Biochemist: We have a nanobody designed against the Toprim domain of the recombination protein RecR from Polynucleobacter asymbioticus.

The target sequence is SLLCIVETPADQVMVEQTLSFKGNYFVLMGRISPLDGMGPNEIHFDRLLTRIENPDTGVPIREVVLATNFTSEGEATAHYIGEVLKAKGIKVTRIARGIP

The starting nanobody is QVQLVESGGGLVQAGGSLRLSCAASGSISSILFMGWYRQAPGKQRELVATILEPGFAYYADSVKGRFTISRDNAKNTVYLQMNSLKPEDTAVYYCQHFIEVGGRWMAYWGQGTQVTVSS

Here is the predicted structure of the unmutated complex.
Amino acid sequence: SLLCIVETPADQVMVEQTLSFKGNYFVLMGRISPLDGMGPNEIHFDRLLTRIENPDTGVPIREVVLATNFTSEGEATAHYIGEVLKAKGIKVTRIARGIP
Amino acid sequence: QVQLVESGGGLVQAGGSLRLSCAASGSISSILFMGWYRQAPGKQRELVATILEPGFAYYADSVKGRFTISRDNAKNTVYLQMNSLKPEDTAVYYCQHFIEVGGRWMAYWGQGTQVTVSS
Repeated sequence: SLLCIVETPADQVMVEQTLSFKGNYFVLMGRISPLDGMGPNEIHFDRLLTRIENPDTGVPIREVVLATNFTSEGEATAHYIGEVLKAKGIKVTRIARGIP
Repeated sequence: QVQLVESGGGLVQAGGSLRLSCAASGSISSILFMGWYRQAPGKQRELVATILEPGFAYYADSVKGRFTISRDNAKNTVYLQMNSLKPEDTAVYYCQHFIEVGGRWMAYWGQGTQVTVSS
């Protein structure tokens, strides 16, 4: 019922090891990026919505943790995803910042 | 057809200040975030600052403490207050808004405004 969203597979490994979170992950393989012309379609957002609406296990996903990087692109990506998921009634939490 | 118009660029001495502004007009459904990028001759365009909402601003390391980004949502306008300017800040500054039009989110860019900092 908890889904952790990361930008890359390497980020997933880091979250698993650092936070000991062994739950479900969704890897975006992208980010919203004005310089690269990357928007929601380019970050596989439709696949994320499908995963959330039709979970393979049949167990509803009730909470999402946004673990994108702390960059302008990562924060923009997290903000976009967060707003859409909140409108669907999903609890959304942004992972705490590491040391600056 | 969204149009972004920058203003406030110009020539200024090192140590001086400039305030850039950029207004978005046209058929806009939503604006996700706004930002400023810059490009010096022979270099890649780079991030200067972005702002998602009041209190959620991000800055390039080279401008932290000197530049302040803000937005006026009622006017769909983003501002960049540039203080303690250095010759290294010389560049064309582009405003950028990430905007939903007709159900599609895309980055929209202004035409750029020149900032020149003399020593």

How does it sit on the target?

Structural biologist: Every structure and binding effect here is computed rather than measured. Numbering runs sequentially along each chain, with no antibody scheme.

The nanobody gathers around the target's Pro34 and Leu35, using Phe33 of CDR1, Gln96 and Ala107 of CDR3, and framework residues Tyr37, Arg45 and Trp109. Its Leu32 and Leu52 lie against the target helix bearing Glu75, Ala76, His79 and Tyr80, while its Phe98 and Trp105 meet target Pro40. Each round mutates the best nanobody so far, the incumbent, and is compared with it.

Biochemist: What happens when proline 54 goes to asparagine, in CDR2?

Structural biologist: The variant is more likely to bind, by the model, and becomes the incumbent. The proline has no consistent partner, whereas the asparagine rests against target His79. Among other shifts, the binder's Phe56 reaches target Glu75 and its Trp105 gains a backbone hydrogen bond to target Asn41. Removing the rigid proline may let the loop settle against the helix.

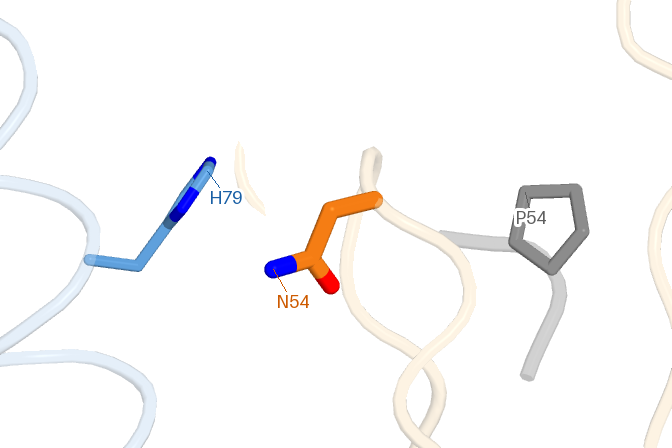
Proline 54 to asparagine near target His79, with the old binder laid onto the new pose, the old side chain gray, the new one orange and target residues blue. The close-ups each come from a single predicted structure, whose polar contacts are dashed; the text follows the consensus of the predictions, so the two can differ.

Biochemist: And tryptophan 105 to tyrosine, in CDR3?

Structural biologist: The model makes binding less likely, so tryptophan stays. Either ring lies against target Pro40 and Tyr80, but the backbone hydrogen bond to Asn41 disappears with tyrosine. Perhaps the larger indole positions the loop better.

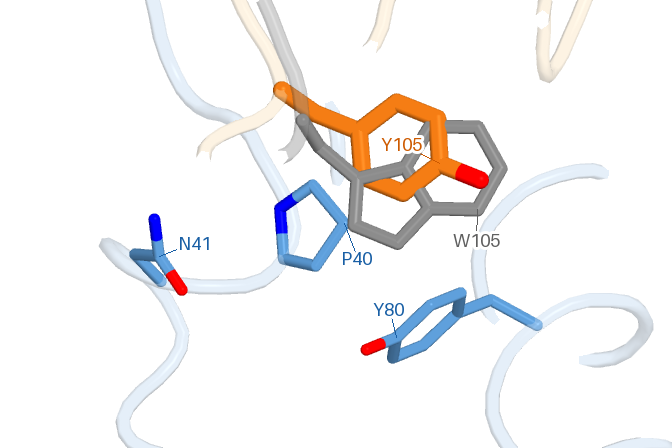
Tryptophan 105 to tyrosine, with target Pro40, Asn41 and Tyr80.

Biochemist: What about leucine 32 to tyrosine in CDR1, together with arginine 104 to leucine in CDR3?

Structural biologist: That pair is much less likely to bind, by the model, and is dropped. In the incumbent, Leu32 touches target Tyr80, and Arg104 only grazes target Asn41. The variant cannot be placed reliably. Tyrosine might crowd the helix, but the two mutations' effects cannot be separated.

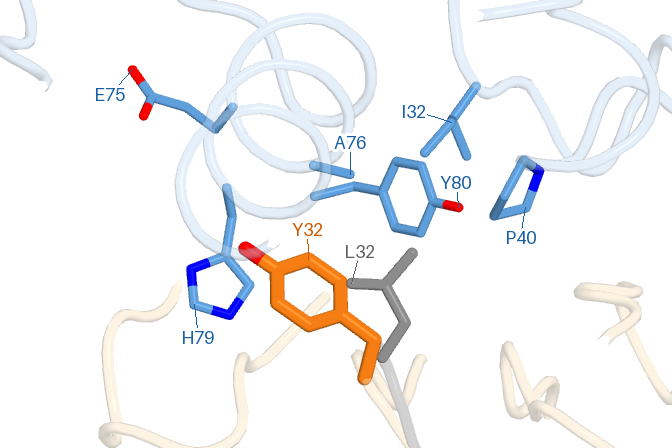
Leucine 32 to tyrosine, with the variant laid onto the earlier pose beside target Ile32, Pro40, His79 and Tyr80.

Biochemist: How does glutamate 53 to leucine fare, in CDR2?

Structural biologist: Binding is predicted to be less likely, and the glutamate is kept. It lies against target His79 and hydrogen bonds to it. A leucine side chain cannot make that bond, which may be why no dependable pose emerges.

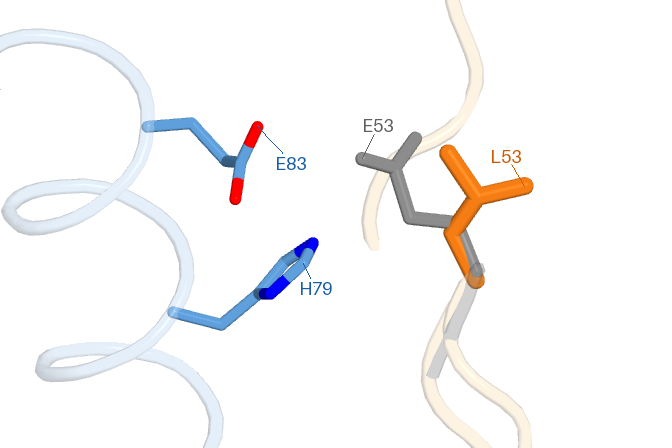
Glutamate 53 to leucine, with target His79 and Glu83.

Biochemist: And tyrosine 58 to glutamine, in the same loop?

Structural biologist: By the model, this one is far less likely to bind, so tyrosine remains. Its ring covers target Thr71 and Ser72, while the glutamine variant has no trustworthy placement. A flexible polar chain probably substitutes poorly for that flat surface.

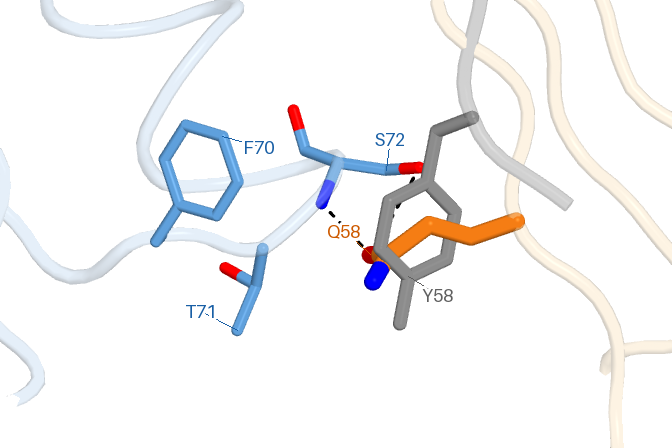
Tyrosine 58 to glutamine, with target Phe70, Thr71 and Ser72.

Biochemist: What does alanine 107 to phenylalanine do, in CDR3?

Structural biologist: It makes binding more likely in the model and is carried forward with Asn54. The incumbent's alanine makes no lasting contact, but the ring spreads across target Ile32, Ser33, Pro34, Gly37, Met38 and Gly39. Glycines leave their backbone accessible, so the ring plausibly fills unused space in this design. The gain comes even though the binder's Phe98 loses touch with target Ile32 and Pro34.

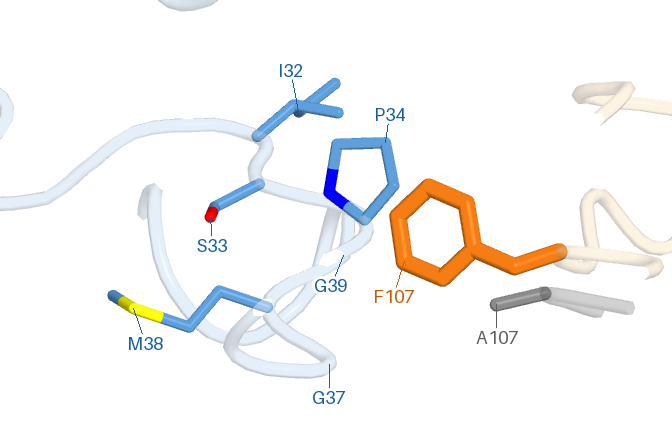
Alanine 107 to phenylalanine, with target Ile32, Ser33, Pro34, Gly37, Met38 and Gly39.

Biochemist: How about threonine 50 to arginine, in CDR2?

Structural biologist: The predicted chance of binding hardly moves, and threonine stays. Both residues hydrogen bond to target Ser72. Arginine also bonds to that serine's backbone and touches target Ala76, but the binder's Phe56 and Tyr58 lose target Glu75 and Thr71, respectively. Gains and losses may cancel.

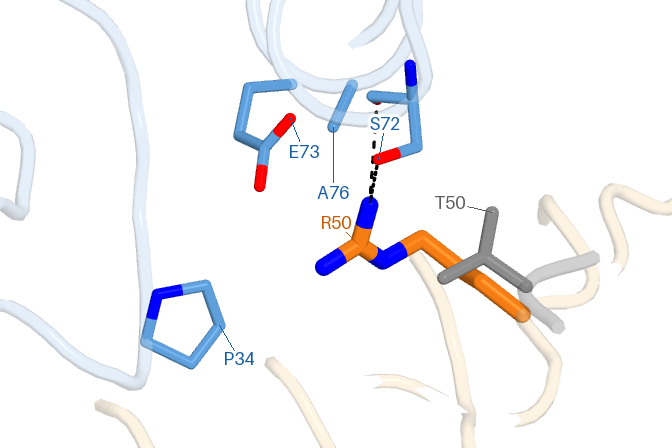
Threonine 50 to arginine, with target Pro34, Ser72, Glu73 and Ala76.

Biochemist: And phenylalanine 107 to leucine?

Structural biologist: The model finds it much less likely to bind, so the incumbent stands. In place of the ring's broad contact around target Pro34 and Gly37, there is no convincing pose. With these neighbours in the binder, a smaller, branched side chain seems insufficient.

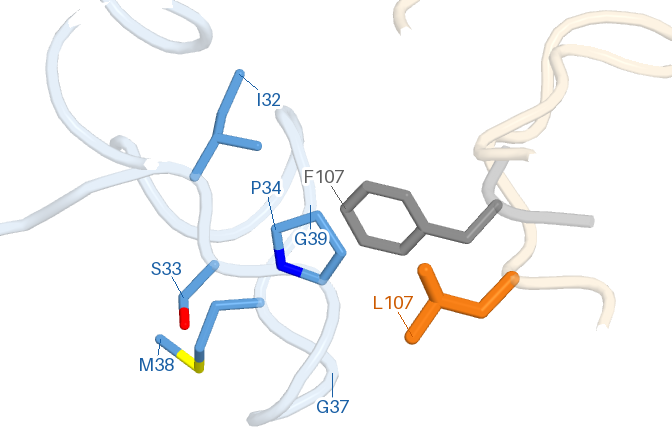
Phenylalanine 107 to leucine, with target Ile32, Ser33, Pro34, Gly37, Met38 and Gly39.

Biochemist: What comes of glutamine 96 to arginine, in CDR3?

Structural biologist: Binding becomes far less likely, by the model, and the mutation is discarded. Glutamine sits against target Pro34, whereas the arginine variant's position is uncertain. A long, charged side chain may be hard to accommodate at this nonpolar patch.

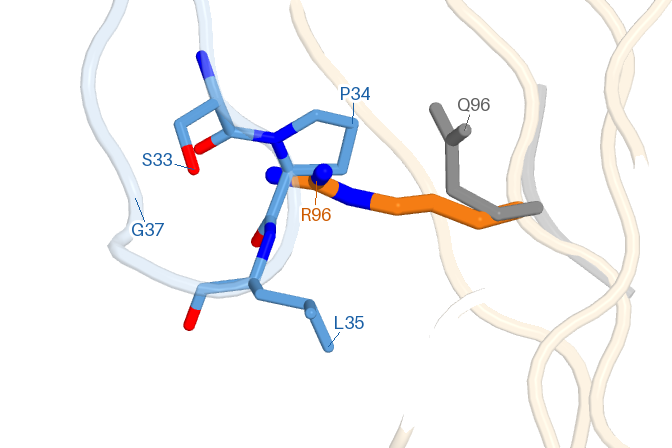
Glutamine 96 to arginine, with the variant laid onto the earlier pose beside target Ser33, Pro34, Leu35 and Gly37.

Biochemist: And phenylalanine 56 to arginine, in CDR2?

Structural biologist: It is about as likely to bind, by the model, so phenylalanine remains. The ring's contact with target Glu75 gives way to a salt bridge with the same residue. Pairing charges means stripping water from them, which could offset the attraction.

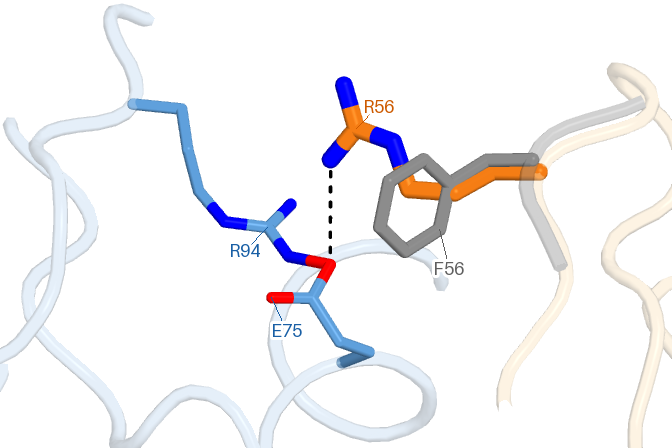
Phenylalanine 56 to arginine, with target Glu75 and Arg94.

Biochemist: What about tyrosine 58 to phenylalanine?

Structural biologist: The prediction is essentially unchanged, and the incumbent keeps tyrosine. Phenylalanine still covers target Thr71 and Ser72 and also touches Glu75. Taken with the glutamine round, this suggests that the ring matters and the hydroxyl is dispensable.

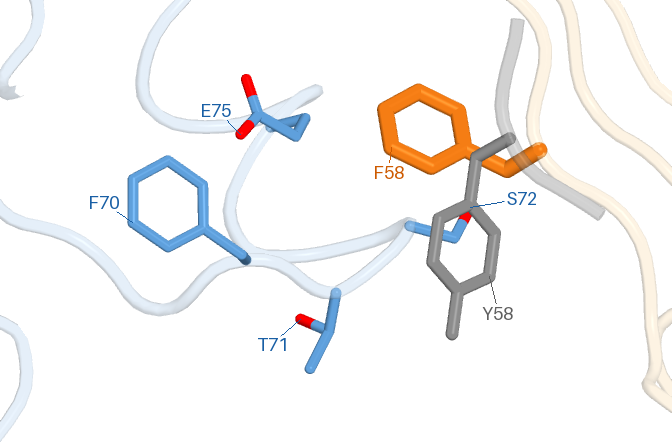
Tyrosine 58 to phenylalanine, with target Phe70, Thr71, Ser72 and Glu75.

Biochemist: How do leucine 32 to isoleucine and phenylalanine 33 to tyrosine fare together, in CDR1?

Structural biologist: They leave the nanobody less likely to bind in the model, and neither is kept. Isoleucine retains target His79 and Tyr80 but loses the leucine's contact with Glu83. Tyrosine retains target Pro34 and Ala76 but loses target Ile32. Altered branching or the added hydroxyl could disturb the fit, and this round cannot say which.

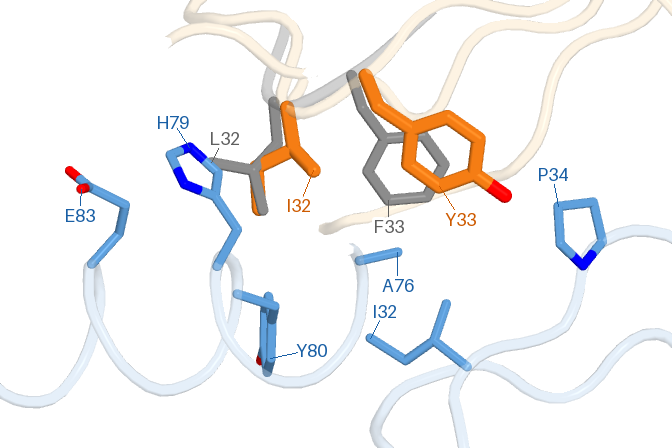
Leucine 32 to isoleucine and phenylalanine 33 to tyrosine, with target Ile32, Pro34, Ala76, His79, Tyr80 and Glu83.

Biochemist: And glutamine 96 to methionine with phenylalanine 107 to tyrosine, in CDR3?

Structural biologist: The model rates the pair less likely to bind, so both are dropped. Methionine touches target Pro34 as glutamine does. Tyrosine keeps most of the ring's contacts, loses target Gly39 and hydrogen bonds to the backbone of target Ser33 and Met38. These contacts do not explain the decline, and either mutation could be responsible.

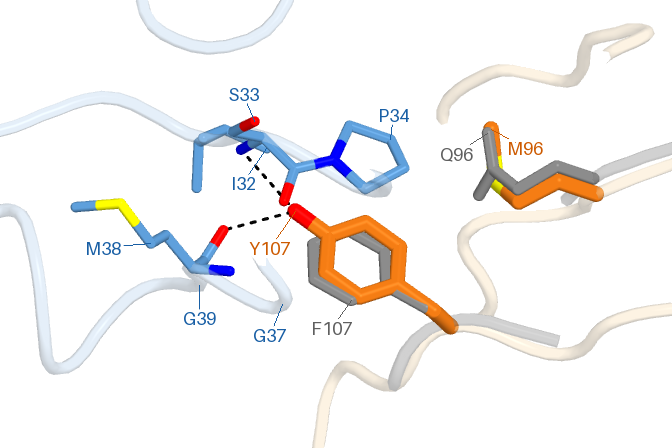
Glutamine 96 to methionine and phenylalanine 107 to tyrosine, with target Ser33, Pro34, Met38 and Gly39.

Biochemist: What about phenylalanine 33 to leucine in CDR1, with phenylalanine 98 to methionine in CDR3?

Structural biologist: This variant is more likely to bind, by the model, and takes over as incumbent. Leucine keeps target Pro34 while giving up target Ile32 and Ala76. Methionine keeps target Pro40 and trades target Tyr80 for Ile32. The binder's Leu52 now reaches target Ala76, and its Glu53 recovers the hydrogen bond to target His79 and no longer lies near the like-charged target Glu83. Slimmer side chains may let the surfaces settle together, though neither mutation can be credited alone.

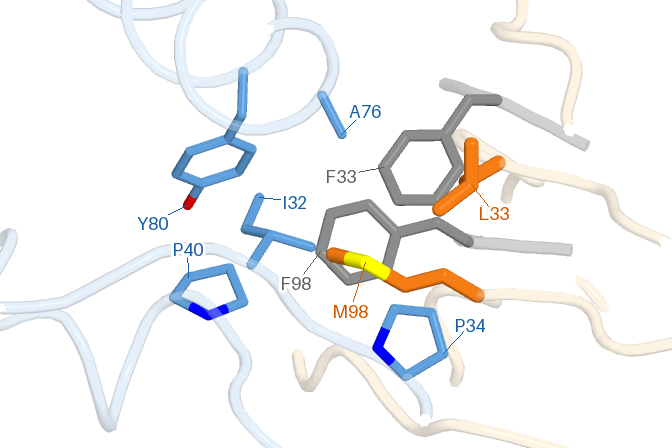
Phenylalanine 33 to leucine and phenylalanine 98 to methionine, with target Ile32, Pro34, Pro40, Ala76 and Tyr80.

Biochemist: On that incumbent, what does phenylalanine 107 to asparagine do?

Structural biologist: Binding is predicted to be about equally likely, and phenylalanine stays. Of the ring's partners, asparagine keeps only target Pro34, adding a hydrogen bond to its backbone. The binder's Thr50 loses target Ser72, but its Met98 extends to target Pro34 and Gly39, perhaps covering for the missing ring.

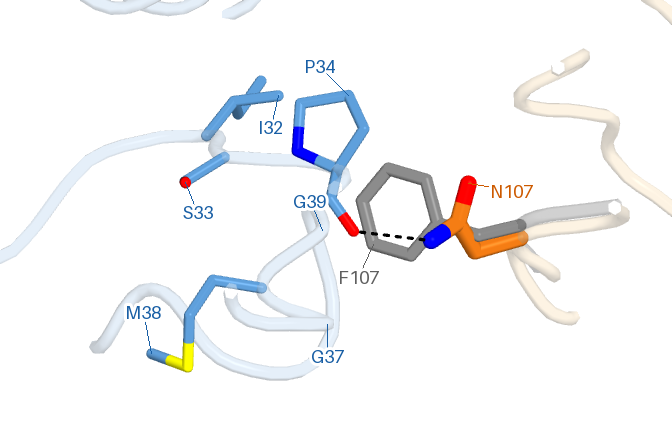
Phenylalanine 107 to asparagine, with target Ile32, Ser33, Pro34, Gly37, Met38 and Gly39.

Biochemist: And phenylalanine 107 to leucine in this background?

Structural biologist: The model sees little difference, so the incumbent holds. Leucine reaches only target Pro34 and Gly37, while the binder's Met98 again picks up target Gly39. The same mutation is very costly alongside Phe33 and Phe98, so Leu33 and Met98 together appear to ease the reliance on this ring.

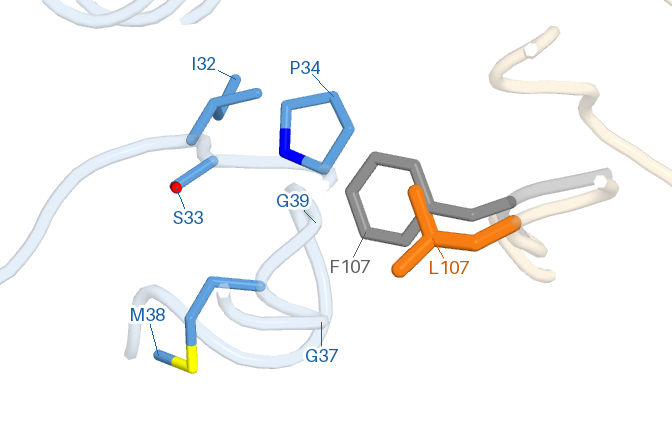
Phenylalanine 107 to leucine, with target Ile32, Ser33, Pro34, Gly37, Met38 and Gly39.

Biochemist: Which design ranks highest overall?

Structural biologist: The one carrying Leu33, Asn54, Met98 and Phe107. By the model, it is far more likely to bind than the start, with moderate confidence in the predicted interface.

Its sequence is QVQLVESGGGLVQAGGSLRLSCAASGSISSILLMGWYRQAPGKQRELVATILENGFAYYADSVKGRFTISRDNAKNTVYLQMNSLKPEDTAVYYCQHMIEVGGRWMFYWGQGTQVTVSS

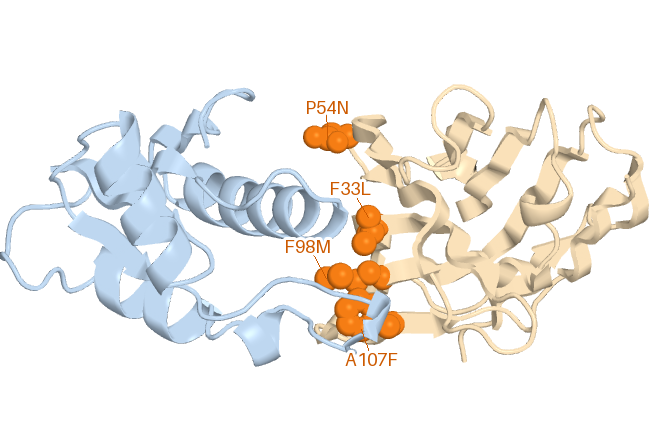
The whole final complex, with the target pale blue, the binder pale orange and side chains that differ from the start as orange spheres.

Biochemist: So what does this target want from a binder?

Structural biologist: The predictions favor mostly nonpolar cover from target Ile32 to Pro40, centred on Pro34. The binder supplies it through its framework, the Leu33 and Met98 pair, a large ring at 105 and phenylalanine at 107, which can be smaller once that pair is present. Along the target's Thr71 to Tyr80 stretch, they favor an aromatic ring at binder position 58 and polar Glu53 and Asn54 beside target His79, with the binder's Leu32 retained nearby.

They argue against arginine at binder position 96, leucine at 53, glutamine at 58 and tyrosine at 105. Extra hydrogen bonding at 50 or a salt bridge at 56 brings no predicted gain, so the fit among neighbouring side chains seems to count for more than added polar bonds.